# Designing a minibinder against a Croceibacterium TetR family regulator

The starting design is a 66-residue minibinder that lays two helices against a TetR family transcriptional regulator from Croceibacterium.

Target sequence: MPAFAVMRGGMKLDRYTIVREAVAVMCEEGLAEVSLRKIARRFNATAPALTRHVGDKGHLLALMSHHLFMGALDEIPPGLKGRDWLHAFGLILWRMQRSTRDVLALIGARPSVSNLDQEMQAKFLGLLDEAGIGDERGLKAQRSIQALVIGWNSFATSRSGPVRTTGLADIDETFEAGLDALIKGFGY

Starting design: MSEEERLFLNSFINAYQFFKEAVDDIEEFLKESGGKNDEYLRFALQILKQFIERFEYELEEFFKEQ

Structure prediction before any mutation:
């Protein structure tokens, strides 16, 4: 009987609000600070109360990654094709990773969760097909774009300091030049 | 190793795998492209290869600190 009384004193306690708060903790304090206990304190709840909604820490990390990726895909304007889709995809991922601390660490730390992974894949492949780039060339192009996003974001936050590899002064201009080169290079 | 160090290492290994796959994709496409867009792909390839070299250097330095 005590557990349900503890839950009534906080914010709306559901999977979505818990995952959003976990992402906020990651952005504010870093991924190493994300724990069920810390997030439970923000809801005035217990860690067991959160576990009922999001599972263990590993499952929470998978939900956080899923939330961020699905949110980025939702930002892509509908009806874009080919070049325009690839350009929007690259810019949206760039902005998300620049504004969200520790996304690469989250991707590396999260376990595979079959239903979450299947949902992400189905949405992503569906969007590629609608944009006319679900073929081998399009798959190579989008993978190369993701690598560019990861690379520049990683070096912007590197322990060795920012990388100036192209001679451009502005990191955003350098990213956009590389993005444009990838899109043109794959024939879009 | 600490939690922060483990998260750092995992993120670098994951990124390294992405870079290697992207380089392979571009190199395969260059073999088939016929030259038309090669200058753009070679520029992007140069950037990605610099990321790989930097990641390899940082991994080596990380393990020296262990």
């Amino acid at each position: 009987m005590p557990a349900f009384a503890v839950m009534r004193g906080g914010m709306k306690l559901d999977r979505y609000t818990i995952v959003r708060e976990a992402v906020a903790v990651m952005c504010e304090e870093g991924l190493a600070e994300v724990s069920l206990r810390k997030i439970a304190r923000r809801f005035n709840a217990t860690a067991p109360a959160l576990t009922r909604h999001v599972g263990d820490k590993g499952h929470l990390l998978a939900l956080m990654s899923h939330h961020l990726f699905m949110g980025a895909l939702d930002e892509i304007p509908p009806g874009l094709k080919g070049r325009d889709w690839l350009h929007a995809f690259g810019l949206i991922l760039w902005r998300m990773q620049r504004s969200t601390r520790d996304v690469l660490a989250l991707i590396g730390a999260r376990p595979s969760v079959s239903n979450l992974d299947q949902e992400m894949q189905a949405k992503f492949l569906g969007l590629l097909d609608e944009a006319g780039i679900g073929d081998e060339r399009g798959l190579k192009a989008q993978r190369s774009i993701q690598a560019l996003v990861i690379g520049w974001n990683s070096f912007a936050t590197s322990r060795s300091g920012p990388v100036r590899t192209t001679g451009l002064a502005d990191i955003d201009e350098t990213f956009e030049a590389g993005l444009d080169a990838l899109i043109k290079g794959f024939g879009y | 190793m600490s939690e922060e160090e483990r998260l750092f290492l995992n993120s670098f290994i994951n990124a390294y795998q992405f870079f290697k796959e992207a380089v392979d994709d571009i190199e395969e496409f260059l073999k088939e492209s016929g030259g038309k867009n090669d200058e753009y792909l070679r520029f992007a390839l140069q950037i990605l290869k610099q990321f790989i070299e930097r990641f390899e250097y940082e991994l080596e330095e990380f393990f020296k600190e262990q």

The binder's first helix runs from target Leu31 and Ala32, past Leu104, to Lys140 and Arg143. Its second helix covers target Ala181 to Phe186 and reaches the loop around Ser158. In the middle, binder Phe18, Phe19, Leu48 and Phe51 rest on the largely nonpolar target stretch from Ala147 to Phe155.

All structures and outcomes here come from computation rather than experiment. Each variant changes the binder and is compared with the parent sequence, the best design up to that point.

## 1. F8Y and I26V

Binder Phe8 lies against target Arg159, and Ile26 against target Phe186. With F8Y and I26V in place, the binder is predicted to match the parent sequence, so neither is kept.

Val26 still reaches Phe186, while Tyr8 only grazes target Ser158. One peripheral contact forms and several fade, apparently at little net cost.

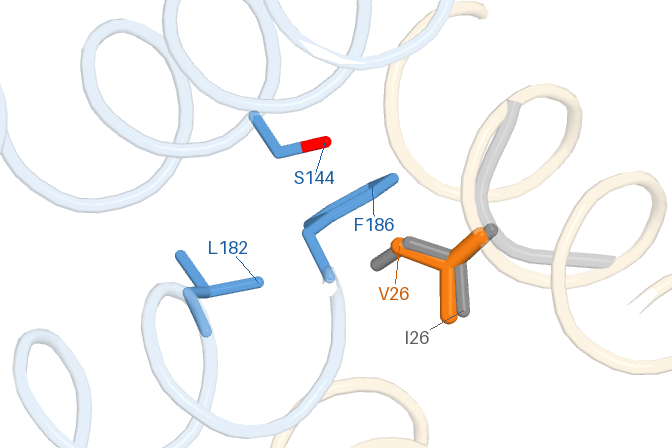
I26V beside target Ser144, Leu182 and Phe186, with the old side chain gray, the new one orange and target residues blue. Dashes in these pictures mark polar contacts in a single prediction; a bond that most other predictions lack is treated as absent in the text.

## 2. E5D and Y40N

Binder Glu5 has no lasting target contact, and Tyr40 rests on target Ala181 and Lys184. The variant's predicted affinity rises above that of the parent sequence, and both changes carry forward.

Asp5 also stays clear of the target, and the smaller Asn40 keeps the Ala181 contact. These contacts do not explain the gain.

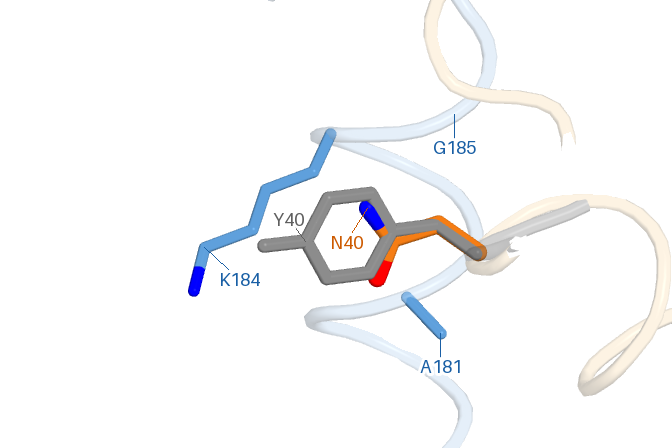
Y40N with target Ala181, Lys184 and Gly185.

## 3. I47R and F51Y

Binder Ile47 touches target Trp152, while Phe51 sits among target Leu148, Gly151, Trp152 and Phe155. What I47R and F51Y do is sharply reduce predicted binding, and they are dropped.

The binder can no longer be placed reliably. A charge and a hydroxyl may be costly to bury in this nonpolar patch, though either change could be responsible.

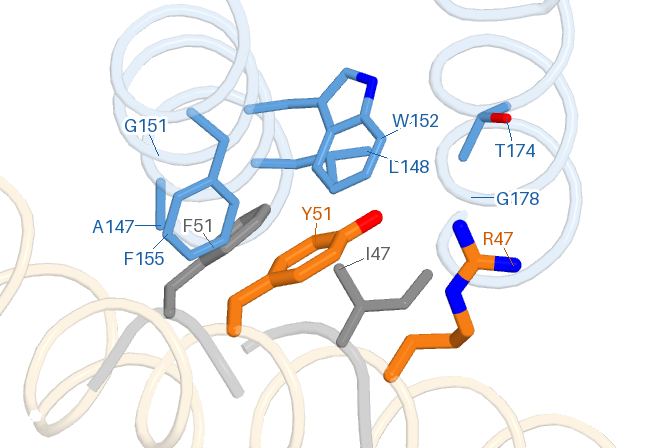
I47R and F51Y near target Leu148, Gly151, Trp152 and Phe155.

## 4. F29V and L48F

Binder Phe29 contacts target Arg137 and Phe186, and Leu48 contacts target Ala147. With F29V and L48F, the modelled binder far outperforms the parent sequence and replaces it.

Val29 keeps both partners. Phe48 extends from Ala147 to target Leu148 and Leu182, and binder Phe18 now meets Ala147 too. The ring plausibly fills space that leucine leaves empty, although the smaller residue at 29 may also help.

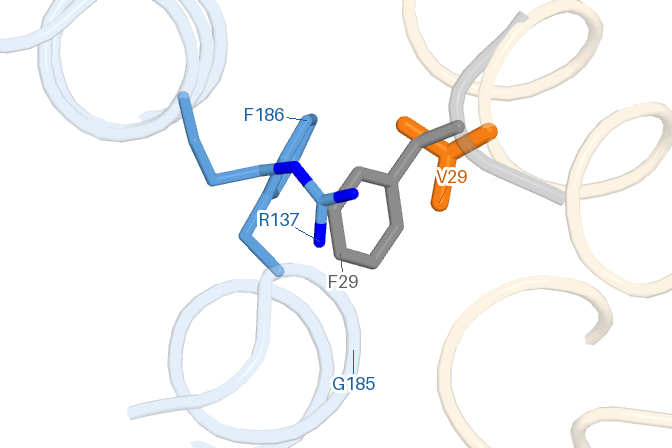
F29V with target Arg137, Gly185 and Phe186.

## 5. F19M and F48W

Binder Phe19 covers target Ala147, Ile150 and Gly151, and Phe48 touches target Ala147, Leu148 and Leu182. The expected affinity with F19M and F48W sinks far below that of the parent sequence, which stays.

Met19 retains only Gly151. Trp48 keeps its partners, but contacts loosen along the binder's first helix. Methionine may cover this flat surface poorly, or the larger tryptophan may wedge the helix away.

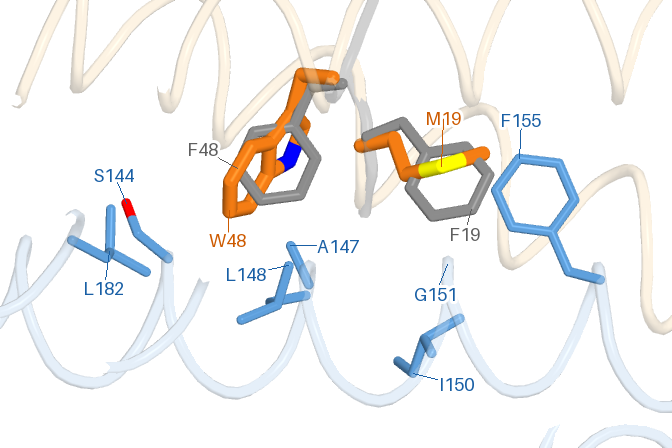
F19M and F48W near target Ala147, Leu148, Ile150, Gly151 and Leu182.

## 6. E21K and R54Y

Binder Glu21 brushes target Arg143, and Arg54 lies on target Phe155. E21K and R54Y leave predicted binding about as it was and are not adopted.

Tyr54 keeps Phe155, reaches target Gly161 and hydrogen-bonds to target Ser158. Lys21, meanwhile, brings a positive charge up against Arg143. The effects may cancel, or both may be small.

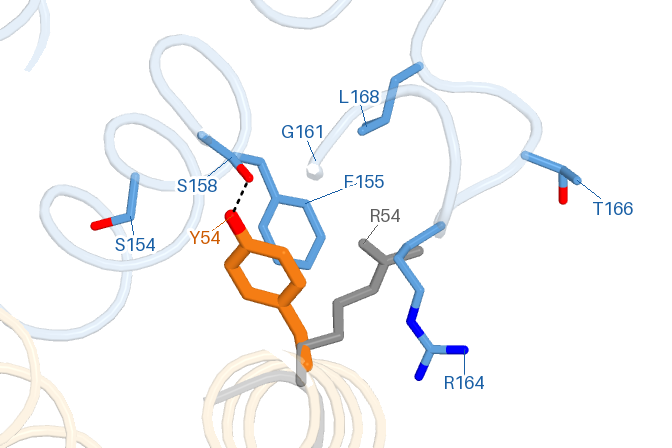
R54Y with target Phe155, Ser158 and Gly161.

## 7. E58Q and F62D

Neither binder Glu58 nor Phe62 holds a consistent target contact in the parent sequence. With E58Q and F62D, the binder underperforms it in the prediction, and the pair is discarded.

The new residues stay off the target too, while distant binder Phe43 loses target Ala177. The contacts offer no clear cause.

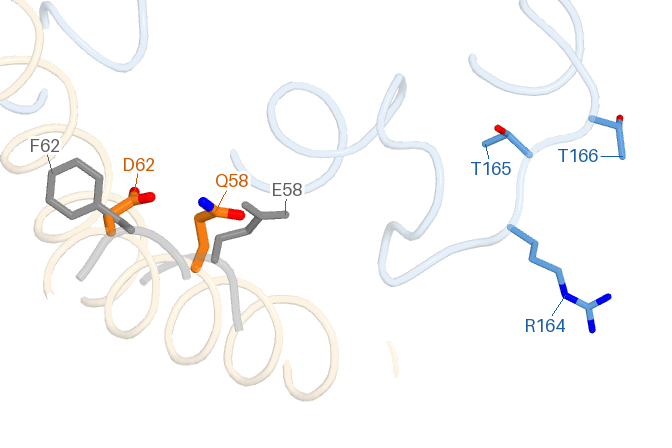
E58Q and F62D with target Arg164, Thr165 and Thr166.

## 8. F51Q and R54Q

Binder Phe51 touches target Leu148, Gly151, Trp152, Phe155 and Leu168, and Arg54 shares Phe155. Computed affinity with F51Q and R54Q falls far below that of the parent sequence, so neither is retained.

Gln54 stays on Phe155, but Gln51 loses both leucines. A polar amide is probably a poor substitute for a ring in such greasy surroundings.

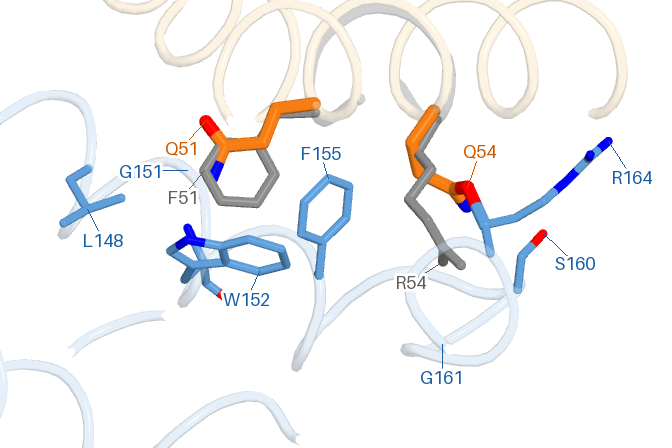
F51Q and R54Q near target Leu148, Gly151, Trp152 and Phe155.

## 9. F43I and E65G

Binder Phe43 rests on target Ala177 and Ala181, while Glu65 has no stable partner in the parent sequence. F43I and E65G reduce predicted binding and are set aside.

Neither new residue engages the target. Isoleucine seems too short to reach the alanines, and glycine may also weaken the end of the binder's helix.

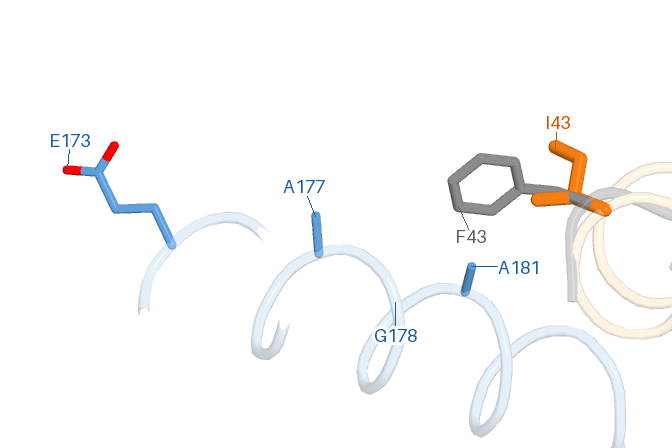
F43I with target Ala177, Gly178 and Ala181.

## 10. F51L and R54Q

Binder Phe51 again starts in the patch around target Leu148 and Trp152, with Arg54 on target Phe155. With F51L and R54Q, the binder is expected to underperform the parent sequence, which is kept.

Leu51 touches only target Gly151 and Phe155, and Gln54 remains on Phe155. Variant 8 shares R54Q, so its larger loss suggests that leucine suits position 51 better than glutamine. The cost of R54Q alone is unknown.

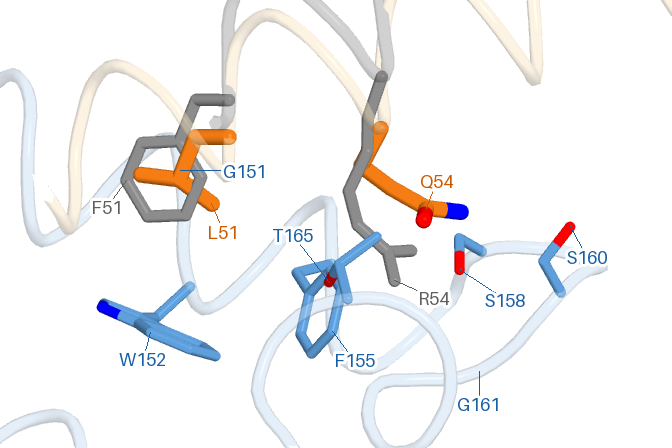
F51L and R54Q near target Gly151, Trp152 and Phe155.

## 11. D25E and F48M

Binder Asp25 touches target Lys140 and forms a salt bridge with target Arg143, while Phe48 sits against target Ala147, Leu148 and Leu182. With D25E and F48M, predicted affinity drops far below that of the parent sequence, and both are rejected.

Glu25 keeps the salt bridge but leaves Lys140, and Met48 only skims the target. Binder Phe19, Ala22 and Glu28 also lose contacts. Poorer filling at 48 is a plausible cause, though the longer acid may contribute.

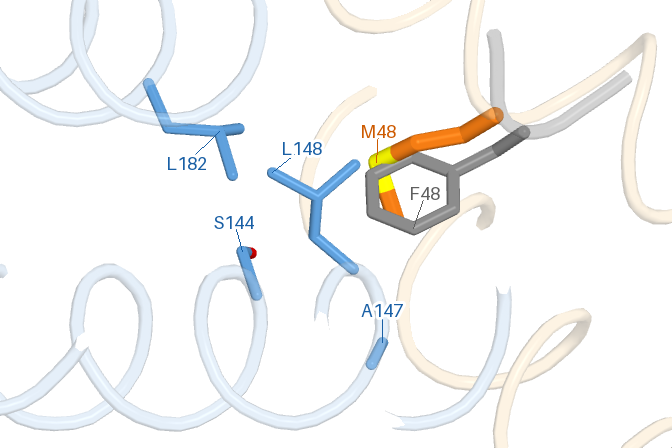
F48M with target Ser144, Ala147, Leu148 and Leu182.

## 12. I26T and A44I

Binder Ile26 contacts target Phe186, and Ala44 contacts target Leu182. I26T and A44I boost predicted binding, and this variant becomes the parent sequence.

Ile44 spans target Ala181 and Leu182, while Thr26 lightly touches target Ser144 and Phe186. Binder Phe48 trades Leu182 for Ser144. Added nonpolar bulk at 44 may improve the fit, with the smaller threonine making room.

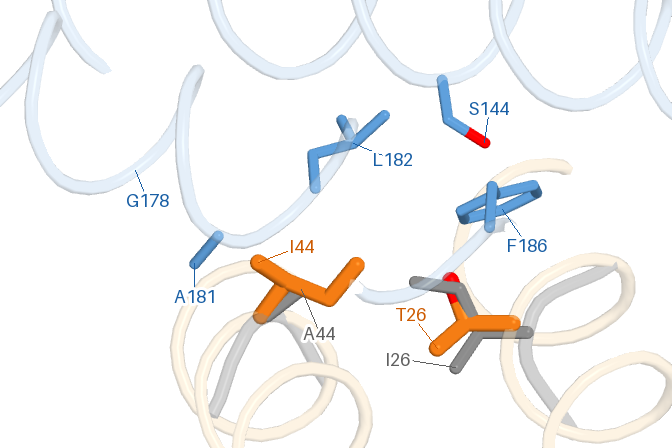
I26T and A44I near target Ser144, Ala181, Leu182 and Phe186.

## 13. E21S and I47N

Binder Glu21 now forms a salt bridge with target Arg143, and Ile47 leans on target Trp152. With E21S and I47N, the modelled binder matches the parent sequence, so they are not carried forward.

Ser21 gives up the bridge, while Asn47 stays against Trp152 and hydrogen-bonds to it. Position 47 seems able to accept a small polar group that finds a partner.

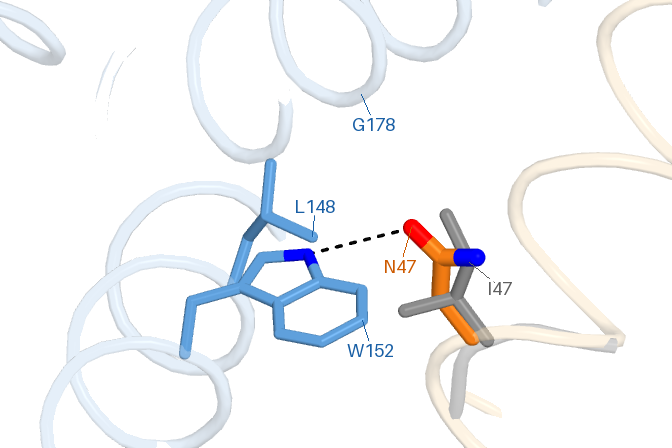
I47N with target Leu148, Trp152 and Gly178.

## 14. E21Q and E32A

Binder Glu21 and Glu32 form salt bridges with target Arg143 and Arg137, respectively. Predicted affinity with E21Q and E32A stays level, and the parent sequence stands.

Gln21 still lies against Arg143, and Ala32 loses contact. These bridges probably add little, as is common where water competes for the charges.

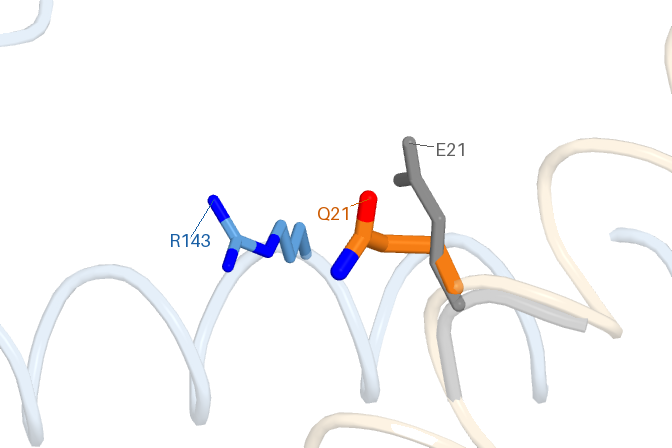
E21Q beside target Arg143.

## 15. E4D and E32Q

Binder Glu4 grazes target Arg159, and Glu32 pairs with target Arg137. E4D and E32Q leave computed binding essentially unchanged and are not kept.

Asp4 brushes target Ala32, and Gln32 hydrogen-bonds to Arg137. Binder Glu28 loses both its bridge to target Lys140 and its unfavorable approach to target Glu136. Charge at this edge again appears to matter little.

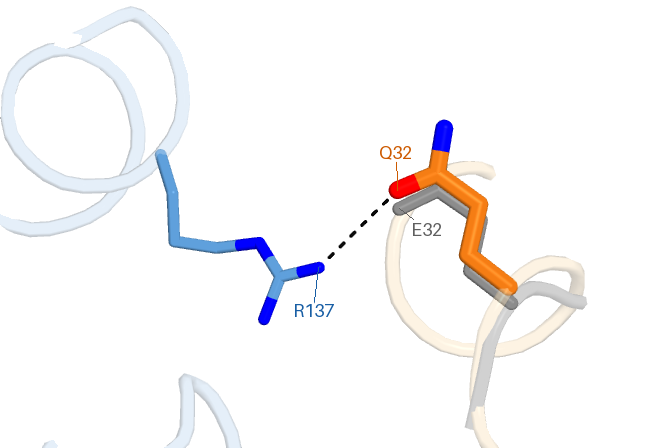
E32Q beside target Arg137.

## The resulting design

The best design is variant 12, which carries E5D, I26T, F29V, Y40N, A44I and L48F. It is predicted to bind far better than the starting design, with a confidently modelled interface.

Final sequence: MSEEDRLFLNSFINAYQFFKEAVDDTEEVLKESGGKNDENLRFILQIFKQFIERFEYELEEFFKEQ

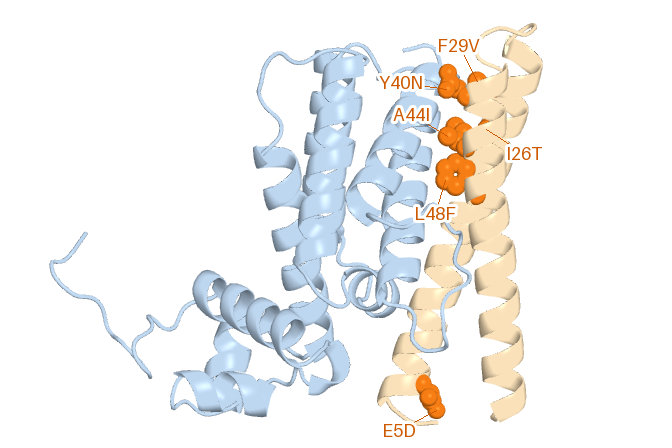
The final complex, with the target pale blue, the binder pale orange and side chains that differ from the start as orange spheres.

## What the target wants

The predictions favor a closely fitted aromatic core, with binder Phe19, Phe48 and Phe51 covering the target from Ala147 to Phe155. Beside it, they favor Ile44 against target Ala181 and Leu182, Phe43 reaching Ala181, and modest side chains at binder positions 26, 29 and 40. Asp25 facing target Lys140 and Arg143 is worth retaining. Because the changes come in pairs, these individual preferences are inferences.

The acids at binder positions 21 and 32 appear dispensable, and position 47 tolerates asparagine. The predictions argue against polar or smaller residues at 51, arginine at 47, methionine at 19, and either tryptophan or methionine at 48.